Stepwise edits to a minibinder against a MOSC domain-containing protein

The target was a MOSC domain-containing protein from Pseudomonadota.

Target sequence: MKASPQIHSIYIAARAGDLMMQLAQAEIIAGEGIVGDRYALGLGAFSKTKPKIRHVSLIALSAIENANDQLRTKQQVLFGEGDTRRNLVIKGISEGELNDLVGRIFYLGGLAFKGTELCEPCQRPANLLKRPDFMNAFDNRGGLRAEALDSGSISNGDFLTYSPDQEK

Starting binder sequence: SKKERYERFYPLFKEEFAKQLKELIEKYKNSKESPEYKEEELKEEIKAFKDNLEVMEEYIKKLS

Modelled complex:
Amino acid sequence: MKASPQIHSIYIAARAGDLMMQLAQAEIIAGEGIVGDRYALGLGAFSKTKPKIRHVSLIALSAIENANDQLRTKQQVLFGEGDTRRNLVIKGISEGELNDLVGRIFYLGGLAFKGTELCEPCQRPANLLKRPDFMNAFDNRGGLRAEALDSGSISNGDFLTYSPDQEK
Amino acid sequence: SKKERYERFYPLFKEEFAKQLKELIEKYKNSKESPEYKEEELKEEIKAFKDNLEVMEEYIKKLS
């Protein structure tokens, strides 16, 4: 099992209520987010009130797996990766380690990002999915929001690193 | 530029959109025999997915 964090999958939606669409690669625009995603287009949830930095959102694959393991033991319907409505699913990192990116600079495929805040599970994804169990399943494992500092391309398999030079 | 990035990725976006829309429509066809089948909810999902292309196309037209 590889321990290095990397992009597992990428999801976008053009508006807050739209179904998430999976991509193998995406374009990042510094200061805006992901090309075609609701927050880069200005069509995301809460975009019309007081703007927050929501250029991208990240969640650990292990967070989804751990949430689904709990549901599996209760014989309940599992969540798909797109149901979280996060843009970037990261494998090779624990949900706690991913949360530690808040306030830090990190790199995806060599592009700089800054973690800004945790994505606490909220009522909106629960309502969209008609899954009131979403809040409990993702408690403390809902991932984080980040600011996009560089423009460029990212793809599935790109590494998450803590330095611009991919230091060992 | 922003316009260049949208134009570069638009063909890839359309290809993925078409593939995933087809998969969603097949999901509906397979679900019609299910006791939980709710035609109106499935129609709303297809409409919400189709917005991914329509909104993107409108946005690209506005870029100079």

All complexes were modelled, and every binding outcome was predicted from them rather than measured.

Step 1 made the edit V55I in the binder's second helix, where valine rested against target A14 and R15. Predicted affinity fell sharply relative to the starting design, which remained the parent sequence. The variant could not be placed reliably on the target, so its contacts offered no explanation.

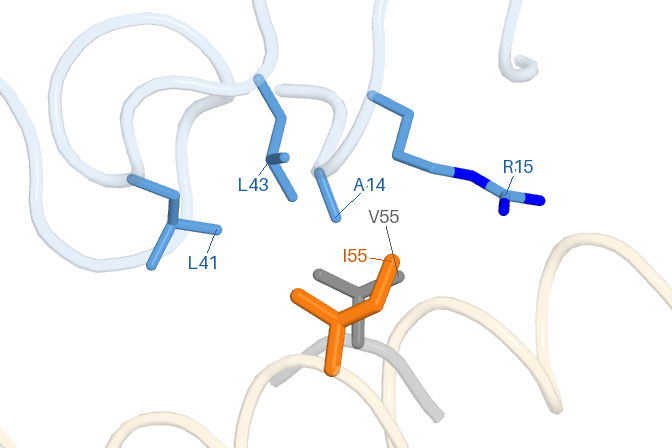
V55I near target A14, R15, L41 and L43, with the old side chain gray, the new one orange and target residues blue. Each close-up shows one of several predicted models, with close polar atoms joined by dashes; a bond that most other predictions lack is treated as absent in the text.

Step 2 combined D51N and N52Q in the second helix. D51 had formed a salt bridge with target R15, and N52 had hydrogen-bonded to the backbone of target A14 and L19. The predicted result was severely impaired binding. Q52 kept those hydrogen bonds, but N51 only grazed R15. Losing the charge pair was a plausible cause, although the longer glutamine may have contributed.

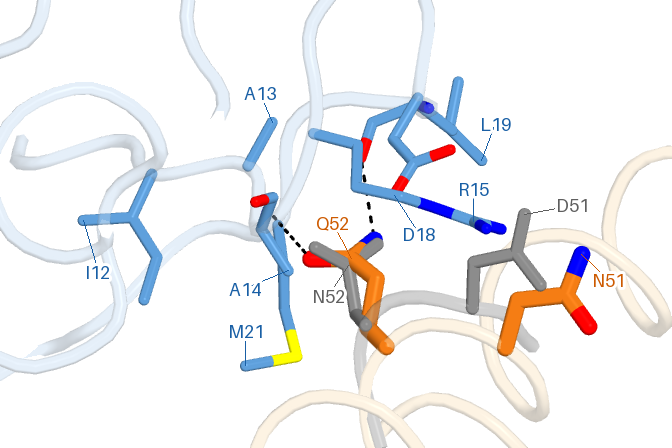
D51N and N52Q with target residues including A14, R15, D18 and L19.

Step 3 introduced F49Y at a second-helix position that lay against target L19 and M21. The variant showed a large loss of predicted affinity. Y49 made no persistent target contact, and contacts shifted along both helices. The added hydroxyl may have been poorly suited to this nonpolar patch.

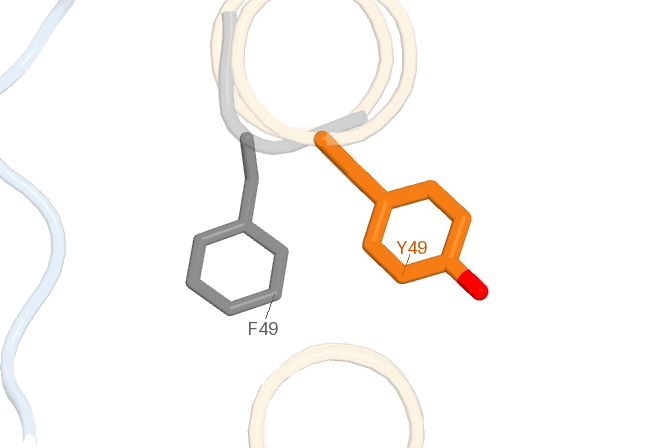
F49Y, with the previous binder superimposed on the new pose.

Step 4 made the edit M56L in the second helix, where methionine contacted target G36. Predicted affinity increased, and the variant became the parent sequence. L56 only brushed G36, so the contacts did not explain the gain. Leucine, being less flexible, may have helped to order the helix.

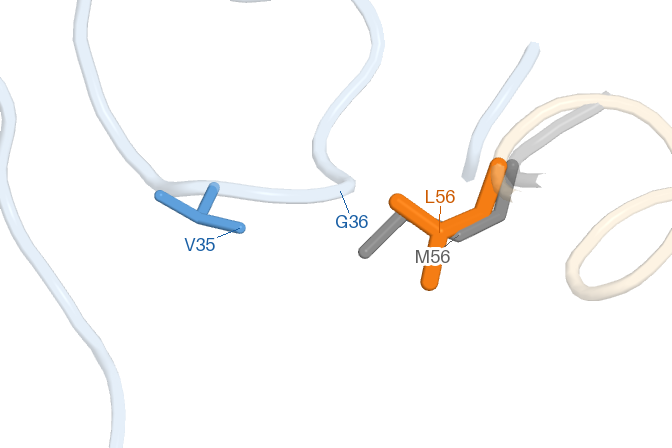
M56L beside target V35 and G36.

Step 5 paired L12Y in the first helix with F49A in the second. Binder L12 had scarcely reached target Q25, while F49 lay against target L19 and M21. With both edits, binding was predicted to improve, and both joined the parent sequence. Y12 packed against target L23 and Q25 and hydrogen-bonded to the backbone of A24 and Q25. A49 still touched target L19, and binder F9, F13 and Q20 gained contacts with target I12, L23 and M21, respectively. Tyrosine's ring and hydroxyl probably suited this exposed strand, and alanine may have let the helices settle closer, but neither edit was tested alone.

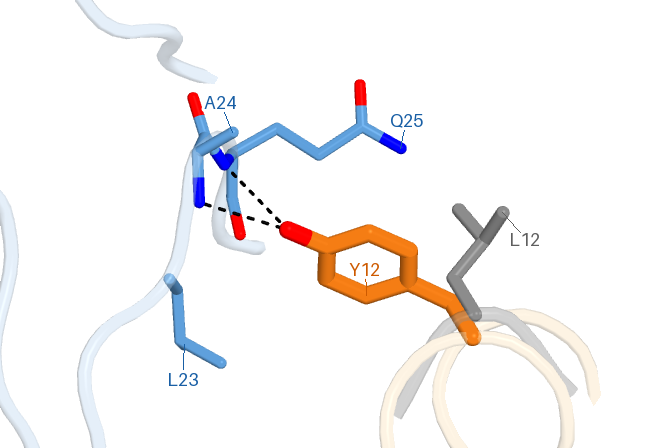
L12Y beside target L23, A24 and Q25.

Step 6 tested D51N alone. The aspartate had paired with target R15 while lying close to the like-charged target D18. The variant suffered a large loss of predicted affinity. N51 hydrogen-bonded to D18, but the salt bridge disappeared, as did a backbone hydrogen bond between binder A48 and target L19. Attraction to R15 apparently outweighed any repulsion from D18.

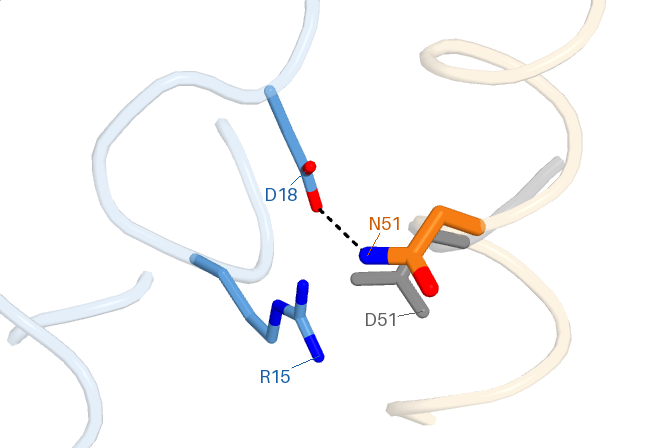
D51N with target R15 and D18.

Step 7 introduced F17A in the first helix, where the phenyl ring contacted target M21. Predicted affinity dropped far below that of the parent sequence. A17 still touched M21, but binder Y6 lost target L41, and F9 lost target I12 and L23. The ring's bulk probably helped to position the whole helix.

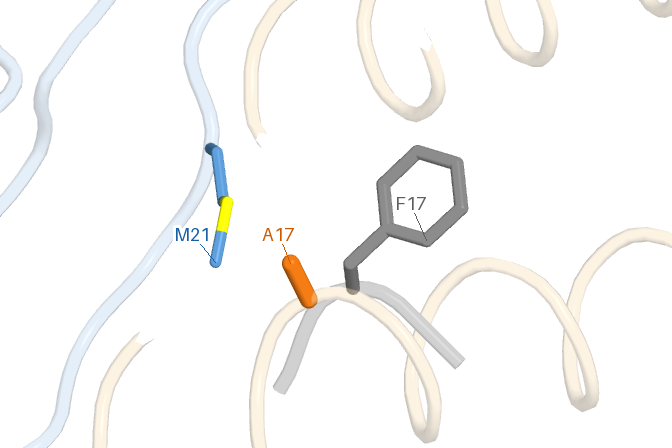
F17A beside target M21.

Step 8 made the edit A48S in the second helix. Alanine had touched target D18 and L19 and shared a backbone hydrogen bond with L19. The prediction was essentially no change in binding, and the parent sequence was kept. S48 also hydrogen-bonded to the L19 backbone but lacked alanine's packing, suggesting that a small polar residue was tolerated without net benefit.

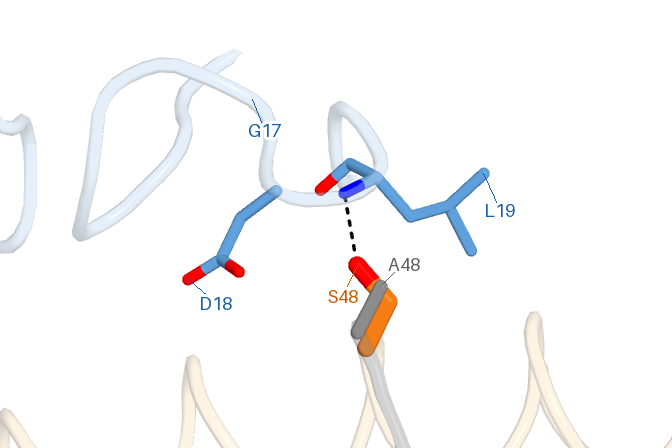
A48S with target G17, D18 and L19.

Step 9 introduced R8V in the first helix, replacing an arginine that formed a salt bridge with target E27. A large loss of predicted affinity followed. V8 had no stable contact with the target, and the missing charge pair was the likely cause.

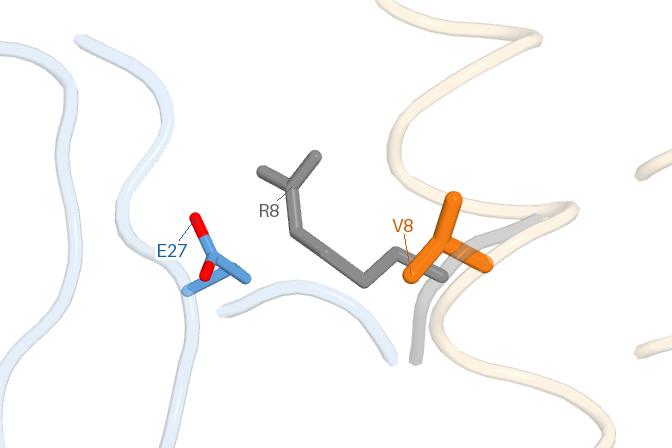
R8V with target E27.

Step 10 made the edit K2D near the binder's amino terminus, where lysine lay against target I29 and paired with E32. Predicted affinity decreased steeply. No reliable binding arrangement emerged, but a short acidic side chain would be expected to repel E32 and offer I29 less nonpolar surface.

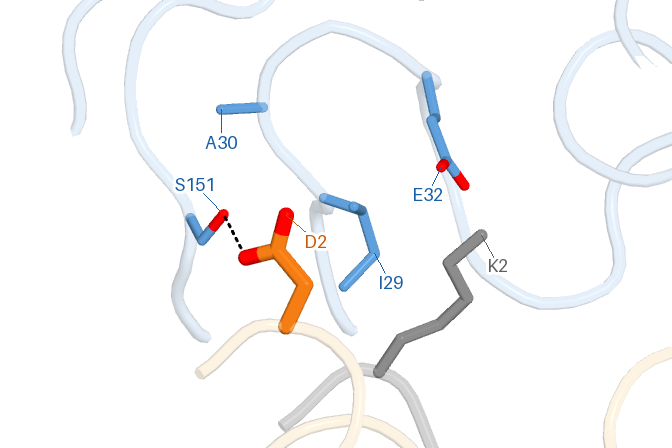
K2D with target I29, A30, E32 and S151.

Step 11 combined D51N and V55I. D51 had contacted target R15 and D18, and V55 had contacted target A14 and R15. Together, the edits were predicted to impair binding severely. I55 kept valine's contacts and reached target L43, whereas N51 hardly met either of its neighbors. As in step 6, the lost salt bridge could have accounted for the decline.

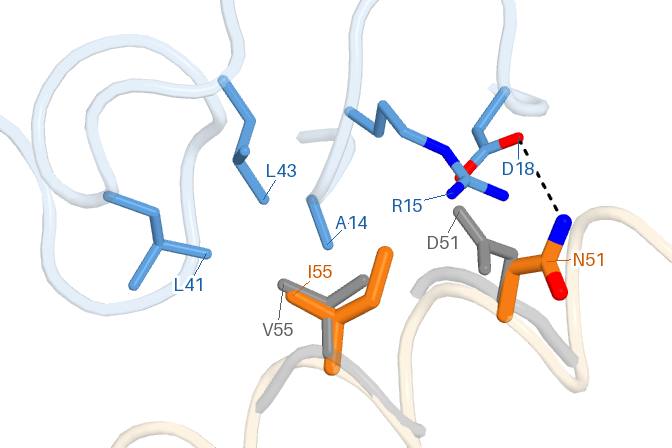
D51N and V55I with target A14, R15, D18, L41 and L43.

Step 12 paired R5I with D51N. In the first helix, R5 had formed a salt bridge with target E27 and touched S151 and G152, while D51 had paired with target R15. The variant showed a large loss of predicted affinity. I5 contacted target V35 instead, and N51 stayed against target R15 and D18, but both salt bridges were gone. Because D51N was damaging alone, the effect of R5I remained unresolved.

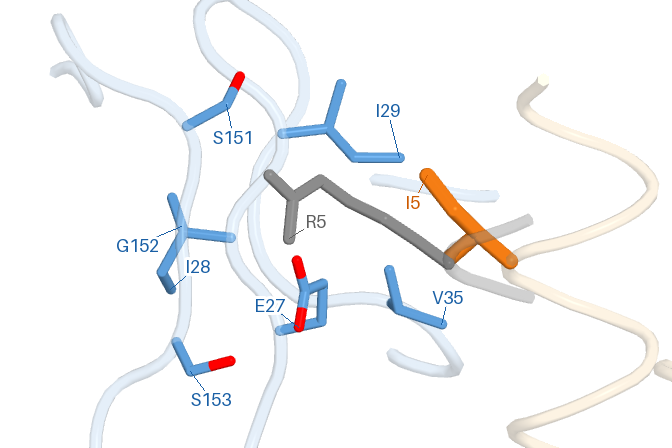
R5I with target residues including E27, V35, S151 and G152.

Step 13 introduced Y6W in the first helix, where tyrosine sat against target I29, V35 and L41. Predicted affinity decreased relative to the parent sequence. W6 retained V35 and L41 but exchanged I29 for G36, and binder V55 lost contact with target R15. The larger ring probably fitted this hydrophobic patch less well.

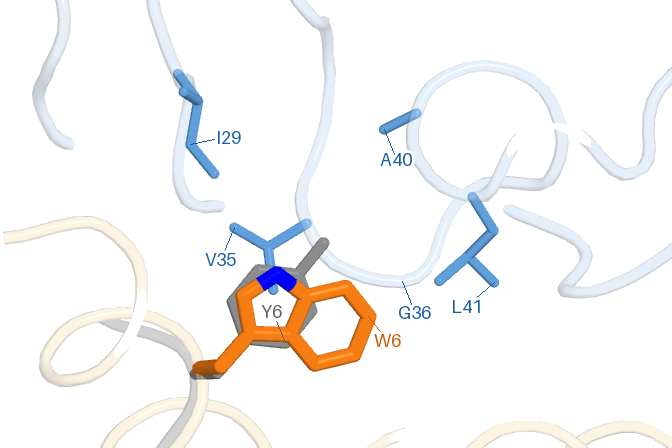
Y6W with target I29, V35, G36, A40 and L41.

Step 14 made the edit V55Q, replacing the valine that contacted target A14 and R15. Binding was predicted to be greatly impaired. The variant had no dependable placement on the target, so a mismatch between the polar amide and a nonpolar contact could only be conjectured.

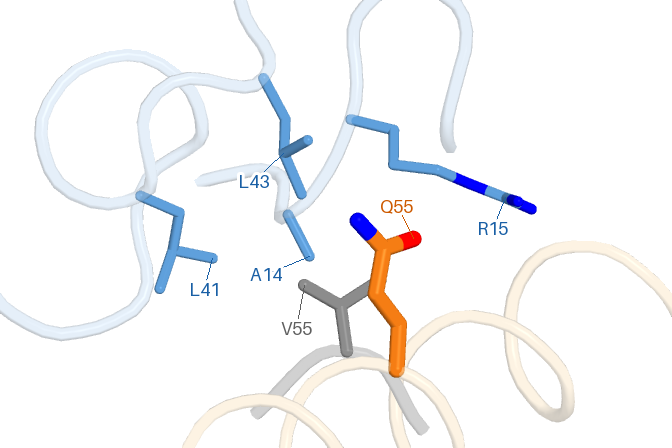
V55Q with target A14, R15, L41 and L43.

Step 15 combined A48S and V55I, at positions that had touched target D18 and L19, and target A14 and R15, respectively. Predicted affinity was roughly level with that of the parent sequence, which was retained. S48 hydrogen-bonded to D18 and the L19 backbone, and I55 added target L43 to valine's contacts. Isoleucine could therefore be accommodated, in contrast to step 1, although whether this depended on S48 or on the edits adopted in between was unclear.

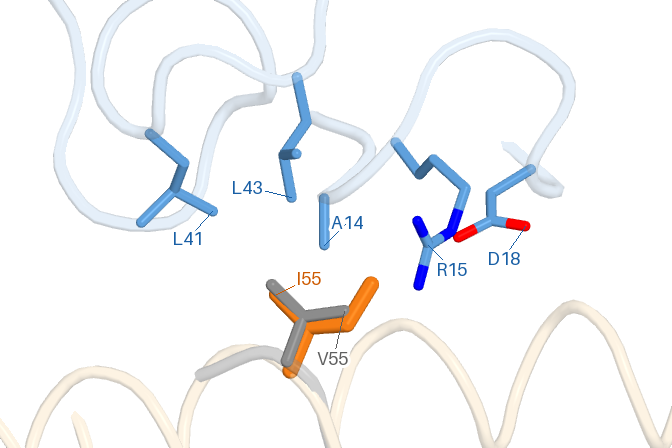
V55I with target A14, R15, D18, L41 and L43.

Step 16 paired F17A with L53V. F17 had contacted target M21, whereas L53, in the second helix, had no consistent target contact. Predicted affinity fell sharply. A17 still touched M21 and V53 remained off the interface, but binder Y6, F9 and Y12 lost contacts with target L41, I12 and L23, respectively. The resemblance to step 7 suggested that removing the ring was again responsible.

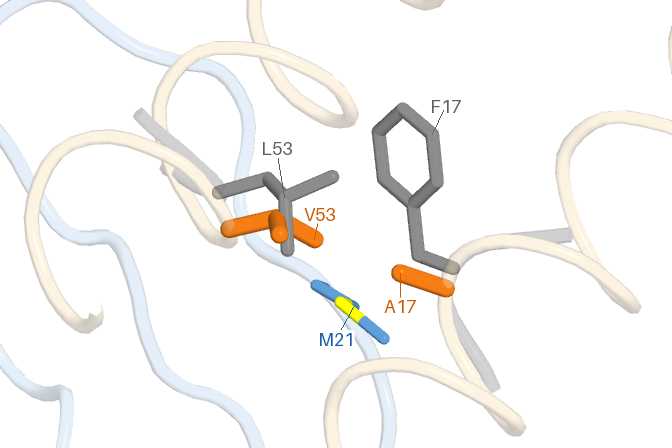
F17A and L53V with target M21.

The best design overall came from step 5 and carried L12Y, F49A and M56L. It was predicted to bind far better than the starting design, with a confidently modelled interface.

Final binder sequence: SKKERYERFYPYFKEEFAKQLKELIEKYKNSKESPEYKEEELKEEIKAAKDNLEVLEEYIKKLS

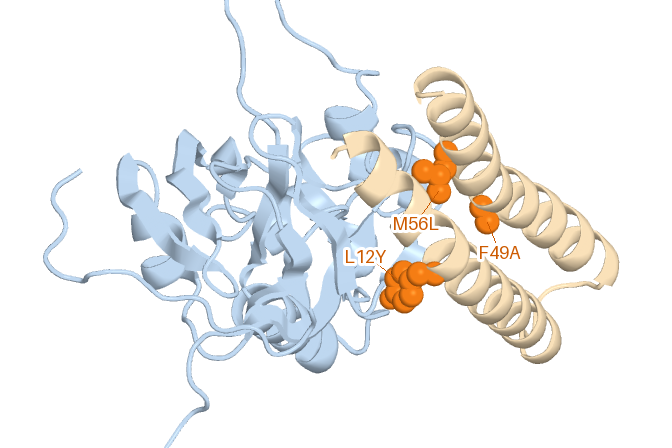
The final complex, with the target pale blue, the binder pale orange and the side chains changed by L12Y, F49A and M56L shown as orange spheres.

Overall, the predictions favored an aromatic face on the binder's first helix: Y6 against target I29, V35 and L41, and F9, F13 and F17 over the patch formed by target I12, M21 and L23. They also favored Y12, which reached the target backbone, together with a small A49, as well as leucine at position 56. Complementary charges flanked this core, with binder K2 facing target E32, R5 and R8 facing E27, and D51 facing R15. On the second helix, the preferred design kept N52 for hydrogen bonds to the target backbone, a small residue at 48 and a nonpolar one at 55, where valine was more dependable than isoleucine. The predictions argued against breaking the salt bridges, trimming F17 to alanine, enlarging Y6 to tryptophan, or placing tyrosine at 49 or glutamine at 55.